How can a small helical binder grip a surface where greasy leucines and isoleucines lie among charged side chains? It has to cover the nonpolar groups without leaving their polar neighbors short of partners. The surface here belongs to a bacterial transcriptional regulator of the GntR family.

Target sequence: MQEDEQSDVDKVCDAIYQAILERRLEPNTRLVETKLASALGTSRPVVRQALLLMAQRKLVEIKPNKGAEVAEPTEKQAREVFQSRKLIEKEVVALACQNIKETDLLKLRNHLKLESEARLTHDRHALIRATGEFHIMLAEIAGNQLYLDFLRQLIALSSLTLEKYQSEQVHHCDESHHSQLVDLIANKQQSEAQTLMLEHLNDIEAELVFERPVKETDLEAVFQAIRKPL

Starting sequence of the 84-residue binder: DLAREFAVMQRALRVNPDFADYARRVARNPGDADISEDDLRDLRRLLAGGPPAPGEFDAMVRLYDIYLARNPDARRELMRNQRL

Backbone model:
Amino acid sequence: MQEDEQSDVDKVCDAIYQAILERRLEPNTRLVETKLASALGTSRPVVRQALLLMAQRKLVEIKPNKGAEVAEPTEKQAREVFQSRKLIEKEVVALACQNIKETDLLKLRNHLKLESEARLTHDRHALIRATGEFHIMLAEIAGNQLYLDFLRQLIALSSLTLEKYQSEQVHHCDESHHSQLVDLIANKQQSEAQTLMLEHLNDIEAELVFERPVKETDLEAVFQAIRKPL
Amino acid sequence: DLAREFAVMQRALRVNPDFADYARRVARNPGDADISEDDLRDLRRLLAGGPPAPGEFDAMVRLYDIYLARNPDARRELMRNQRL
């Protein structure tokens, strides 16, 4: 009984995590318990427990008397996410170079194929998921469970950050970084792989715009023009 | 598996008619496109409608990269939504 409910709680957490990762849930989206329970084929108490766990992971925000919402990263939190990713993923890459086996390399190569498939078919959600899961697969190869747990959280927070702050104008991009990382790791070129991972993360972070282009009406200019009718 | 790859390639050509047109033009006359002879052969076989064969998916992926390099608006649109 209680083991079955905990398994159901974990499934709800995983479903919410995946929806956030793929950008199917935007920041500030209301997570109404009854609607989630119906959509996921489970009970309200299971959903409530899952939402509490996701709030501890900073992916959900529970407001008293208002319920749960998908988290909305601030500018400060967005910068902290990428600062943390750079620290952790530099070490993840180093450990991946040390620990990678031929079976791991085959899995990475197959994953790059899934990225190509999503890109070719314009499957936005599959592409976002696949690019995020690449980093998680490197952390699995690295073999440090705490890094893996932290990175899962950071990748979901990155997805929310990009949904909120990603620039509409992307002037350049090297979409081959994942393929190049796999080659460098396979050849045990640790320093080069670490440098490329940092460059990759810097390029993503550079796409964030915290000052929005002004689309707000300049009331001063509007009423200055009106007060001097000609 | 070849059946999955074939389904993906057919979907890619259907959802992106500009890429499909580019692929057909390159298959007829590659011009200065940076495509290998092996990839051109695999592309021509794919577009002729024969049974699925190994190498065709990789040839399409490489051609798509060439297409994006020559179509900055398409590249910009794609890159806006893909990175974590």

All structures and effects described here come from computation, with no experiment behind them. Each mutant is built from, and compared with, the best design so far, called the template. Edits always refer to the binder.

What does R11H/V15Y/R80N do to the starting design?

Result: Predicted affinity decreases sharply, and no reliable complex emerges. In the template, binder Arg11 and Val15 in helix 1 lie against target Thr121, while Arg80 in helix 5 only grazes the target around Gln166. A bulky tyrosine might crowd Thr121, but the edits cannot be judged separately.

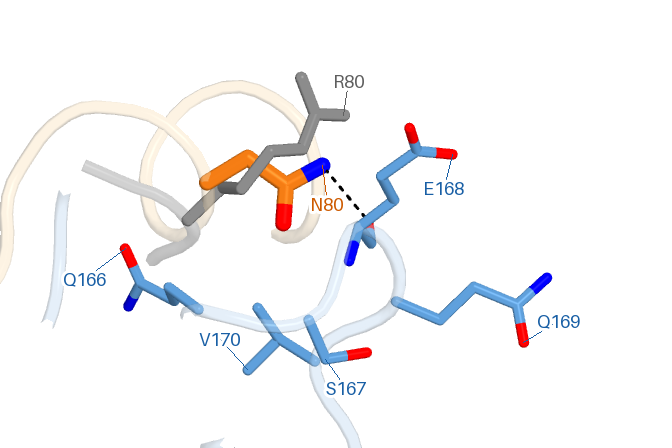
R80N near target residues Gln166 to Val170, with the old side chain gray, the new one orange and the target's residues blue. Dashes in these pictures mark polar contacts in a single prediction; the text follows the consensus of the predictions, so the two can differ.

How does A12M/Q82L fare?

Result: The predicted loss is large, with no dependable binding geometry. Binder Ala12 in helix 1 normally touches target Leu120, and Gln82 in helix 5 touches target Leu127. Nonpolar replacements seem natural beside leucines, but they must also fit, and either could be the obstacle.

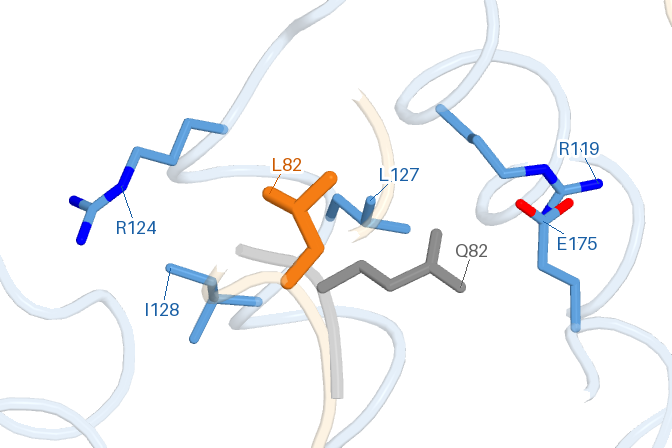
Q82L with target Arg124, Leu127 and Ile128.

What about the smaller side chains of A12G/F57L?

Result: This mutant is predicted to bind far worse, and its placement is uncertain. Glycine removes the methyl group facing target Leu120 and tends to loosen helices. Leucine replaces the helix 4 ring that spans target Lys113, Ser116, Glu117 and Leu120. Either change could erode the fit.

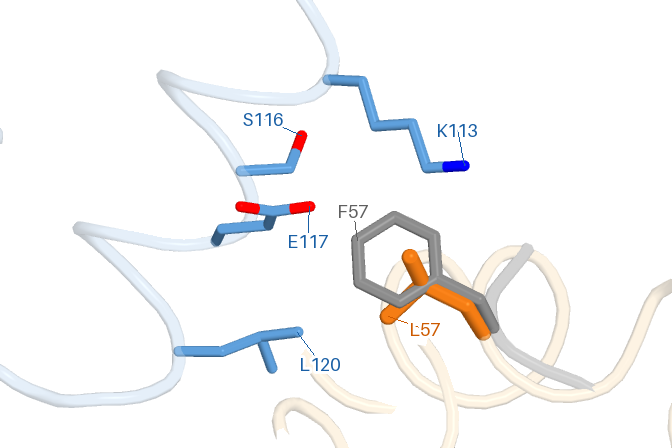
F57L overlaid on the template's pose, with target Lys113, Ser116, Glu117 and Leu120.

What happens with A12P alone?

Result: The edit is computed to be strongly unfavorable, leaving no trustworthy model of the complex. Proline lacks the backbone NH needed for helical hydrogen bonding, so it probably distorts helix 1 where Ala12 meets target Leu120.

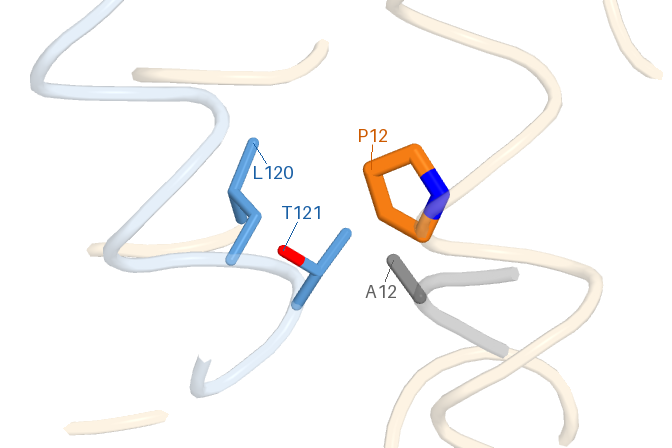
A12P beside target Leu120 and Thr121.

How does the site respond to Y64H in helix 4?

Result: Predicted affinity increases, and the mutant becomes the template. Like tyrosine, histidine rests against target Arg119 and Leu120 and hydrogen-bonds to target His122. Nearby, binder Leu78 reaches His122, and Asn81 trades its contact with target Arg124 for a backbone hydrogen bond to Gln166, while Arg75 loses its salt bridge to target Glu175. The smaller ring may let helix 5 settle differently, though its own contacts do not explain the gain.

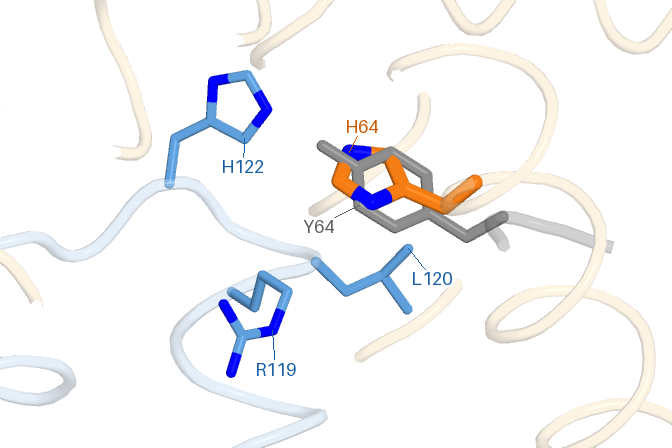
Y64H with target Arg119, Leu120 and His122.

What is the effect of the charge introduced by F57D?

Result: The predicted effect is strongly negative, and the binder finds no convincing position. Aspartate could in principle pair with target Lys113, but it lacks the ring's broad nonpolar face and would sit near target Glu117. Lost coverage and charge repulsion are both plausible causes.

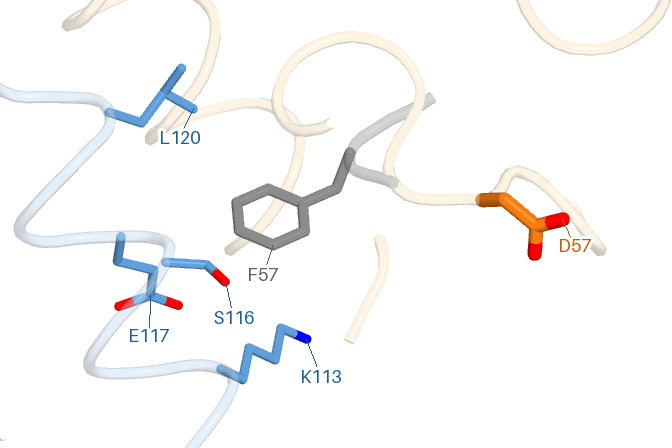
F57D overlaid on the template's pose, with target Lys113, Ser116, Glu117 and Leu120.

And if the same position stays nonpolar, with F57M?

Result: The mutant is predicted to bind worse. Methionine keeps the contact with target Glu117 but gives up Lys113, Ser116 and Leu120, and binder Glu5 loses its salt bridge to Lys113. A flexible chain apparently covers this patch less well than a flat ring.

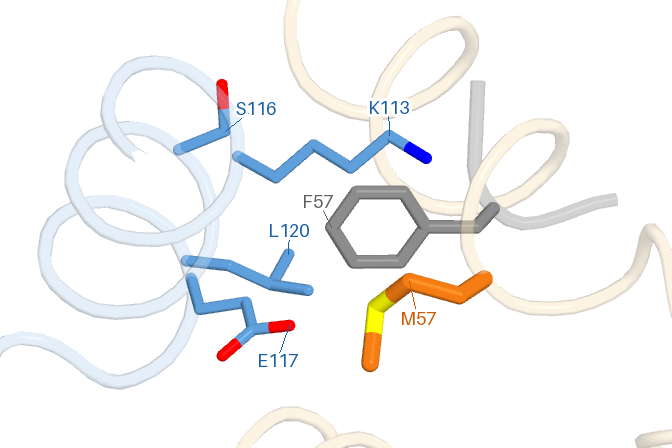
F57M with target Lys113, Ser116, Glu117 and Leu120.

What comes of R4H/N81F/Q82A, which alters helices 1 and 5?

Result: There is a predicted gain, and all three edits are carried forward. Binder His4 replaces a salt bridge to target Glu117 with a hydrogen bond and close packing. Asn81 touched target Arg23 and made backbone hydrogen bonds to Arg23 and Gln166; Phe81 lies against Arg23, Arg124 and Ile128 and bonds backbone to backbone with Ile128. Ala82 keeps target Leu127 but gives up glutamine's contacts with Ile128 and Thr131, while binder Leu78 now reaches Leu127. A ring suits isoleucine and the hydrocarbon stems of arginines, although no edit can be credited alone.

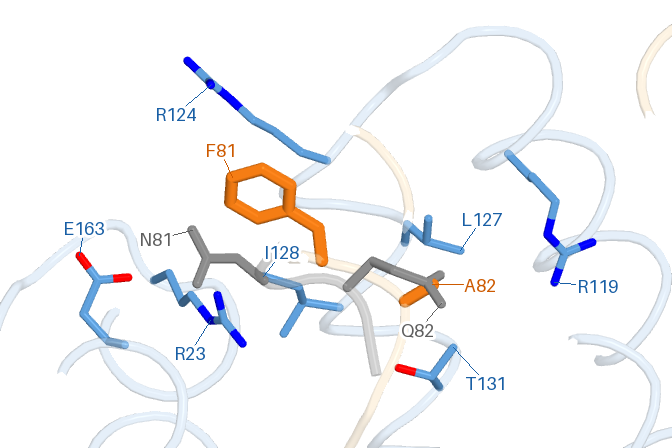
N81F/Q82A with target Arg23, Arg124, Leu127, Ile128 and Thr131.

What does a ring in helix 1 do, as in V8F?

Result: Predicted affinity decreases steeply. Valine touches target Glu117, and phenylalanine extends to Leu120 and Thr121 as well. Its binder neighbors pay for this: His4 no longer nestles against Glu117, Arg11 leaves Thr121, and Ala12 leaves Leu120. The ring probably props the helix away from the target.

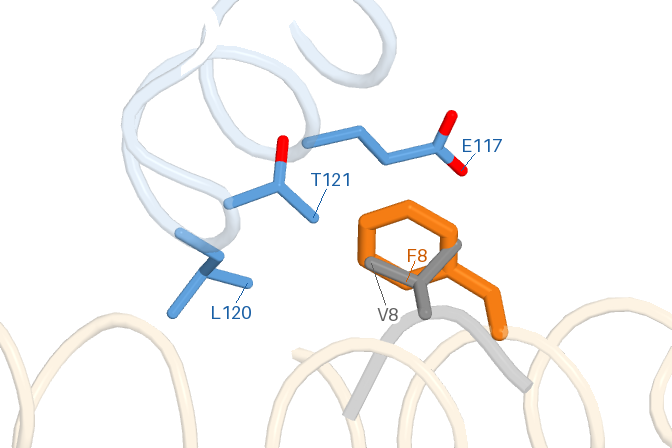
V8F with target Glu117, Leu120 and Thr121.

How does L78M in helix 5 compare?

Result: The predicted effect is about neutral, so the template stays. Methionine keeps leucine's contacts with target Arg119 and His122 but misses Leu127. Binder Asn16 moves against His122, while His64 loses its hydrogen bond there. Position 78 seems to accept either nonpolar chain.

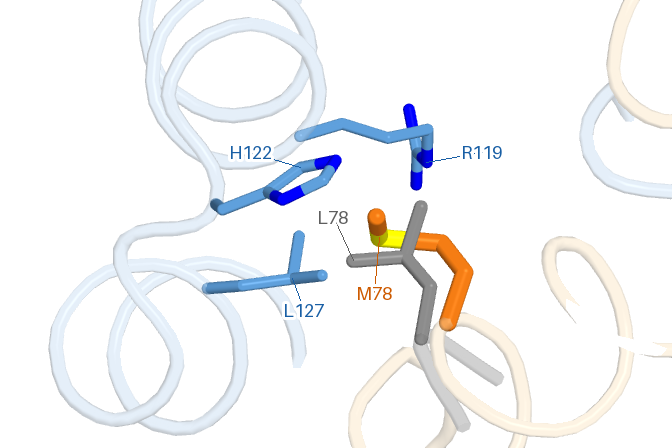
L78M with target Arg119, His122 and Leu127.

What follows from H64Y/F81N/A82Y, which restores two starting residues and adds a tyrosine?

Result: The combination is computed to be unfavorable. Binder Tyr64 makes the same contacts as histidine, and Tyr82 adds target Thr131 to Leu127. Asn81, however, only brushes target Arg124 and Ile128, losing the backbone bond to Ile128, and binder Leu78 leaves Leu127. Both reversions undo parts of earlier gains, so Tyr82 need not be the cause.

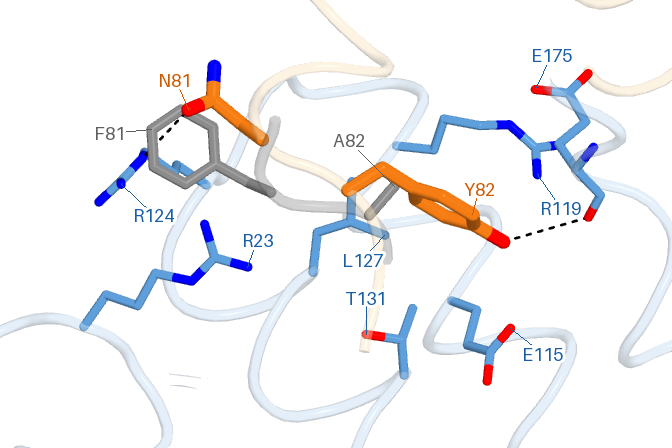
F81N/A82Y with target Arg23, Arg124, Leu127 and Thr131.

Where does P72F/F81E, both in helix 5, lead?

Result: It leads to a predicted loss. Binder Pro72 has no lasting contact, and Phe72 hardly reaches target Val170. Glu81 forms a salt bridge with target Arg124 and a backbone hydrogen bond to Arg23, but abandons Ile128. Binder Leu78 also loses His122 and Leu127. The charge pair may not repay the lost packing, although replacing proline could contribute.

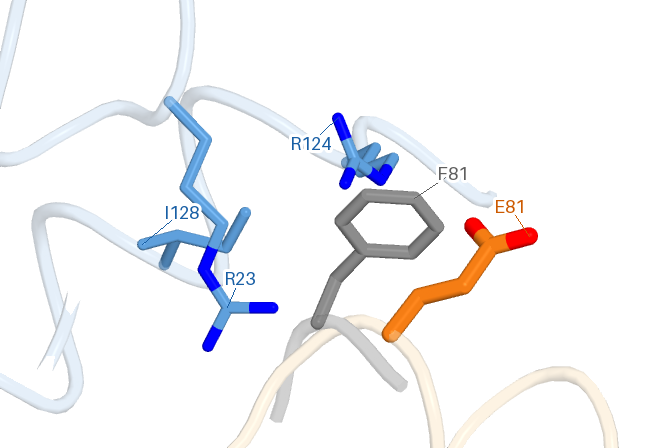
F81E with target Arg23, Arg124 and Ile128.

What changes with E5D/L68H/R75H?

Result: Predicted affinity is essentially unchanged, and the edits are not kept. In helix 1, Asp5 preserves the salt bridge to target Lys113 but sits near the like-charged Glu117. In helix 4, His68 skims target His122, as leucine did. In helix 5, His75 gives up arginine's hydrogen bond to the target's Cys173 backbone. These positions appear tolerant, unless opposing effects cancel.

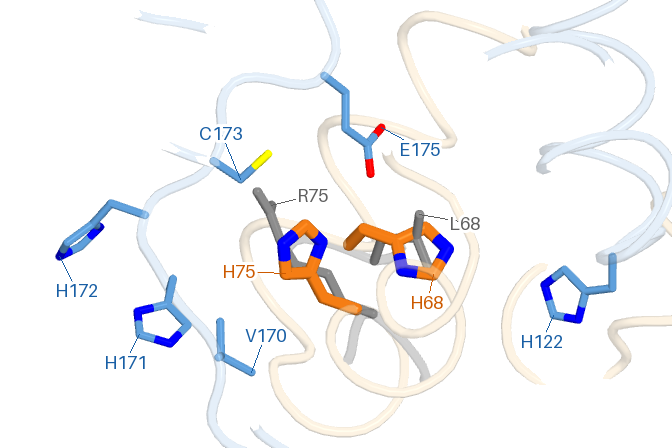
L68H/R75H with target His122, Cys173 and Glu175.

How does H64L/F81Y/L84V fare?

Result: The mutant is predicted to bind much worse. Binder Leu64 stays against target Arg119 and Leu120 but cannot hydrogen-bond to His122. Tyr81 retains target Arg23 and Arg124 and gains Gln166, while losing Ile128. At the binder's tail, the shorter Val84 keeps target Ile128, Ile155 and Ser158, but loses Leu21, Thr131, Gly132, Ser159 and the backbone bond to Arg85. Each edit removes something potentially useful.

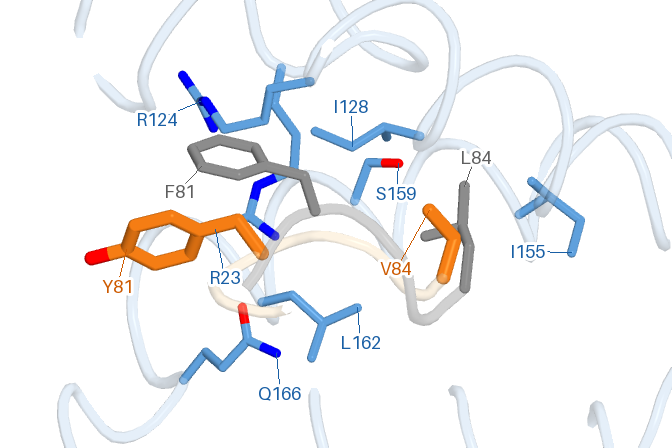
F81Y/L84V with target Arg23, Arg124, Ile128 and Ile155.

What does H64L do by itself?

Result: The predicted loss is again large, so the previous outcome says little about Tyr81 or Val84. Leucine touches target Arg119 and Leu120 without bonding to His122. Binder Phe19 and Leu78 lose Leu120 and His122, respectively, and a new salt bridge from binder Asp65 to Arg119 does not compensate. The His122 bond also disappears in the neutral mutants, so the ring's shape probably matters along with its polarity.

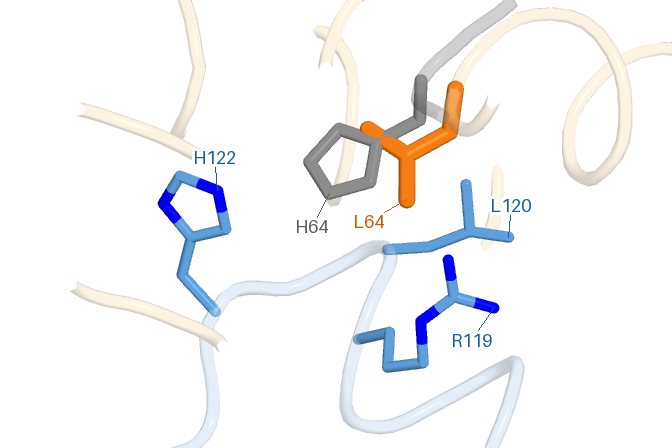
H64L with target Arg119, Leu120 and His122.

What is the effect of A74V/M79E in helix 5?

Result: The predicted effect is positive, and both edits join the template. Binder Ala74 has no regular partner, and Val74 only just reaches target His122. Met79 lay against target Cys173 and Glu175, whereas Glu79 forms a salt bridge with target Arg119. Binder His64 loses its contact with Arg119, and Arg80 its backbone bond to Arg23. The new charge pair is a likely source of the gain, but it is not tested alone.

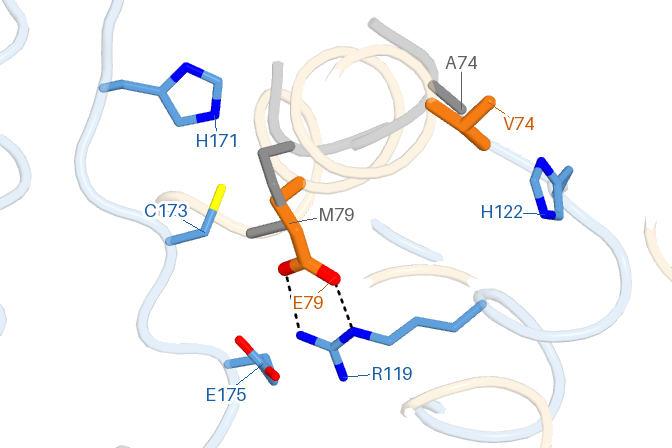
A74V/M79E with target Arg119, His122, Cys173 and Glu175.

This mutant is the best design overall. It carries R4H/Y64H/A74V/M79E/N81F/Q82A, has a confidently modelled interface, and is predicted to bind far better than the starting design.

Final sequence: DLAHEFAVMQRALRVNPDFADYARRVARNPGDADISEDDLRDLRRLLAGGPPAPGEFDAMVRLHDIYLARNPDVRRELERFARL

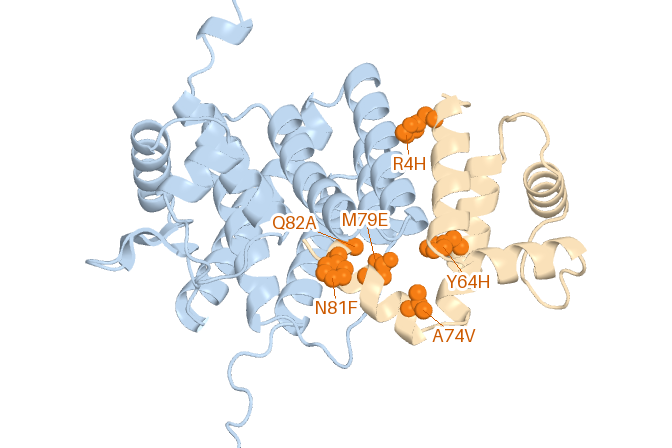
The final complex, with the target pale blue, the binder pale orange and side chains that differ from the start as orange spheres.

So what does this target want? Along its stretch from Lys113 to His122, the predictions favor phenylalanine at binder position 57, a compact polar ring at 64, and small helix-compatible residues such as Val8 and Ala12. Single edits give the clearest support here, arguing against methionine or aspartate at 57, leucine at 64, phenylalanine at 8 and proline at 12.

With less certainty, since the edits come in groups, the predictions favor Phe81 against target Arg124 and Ile128, Ala82 beside Leu127, and Glu79 opposite Arg119. Binder position 78 takes leucine or methionine. Binder His4 and an acidic residue at 5 meet target Glu117 and Lys113, while Arg83 pairs with target Glu207 and Leu84 fits among target Ile128, Gly132 and Leu162, though none of these is tested alone. Throughout, the predictions favor preserving the close nonpolar fit and avoiding bulk or charge that gains a contact by displacing its neighbors.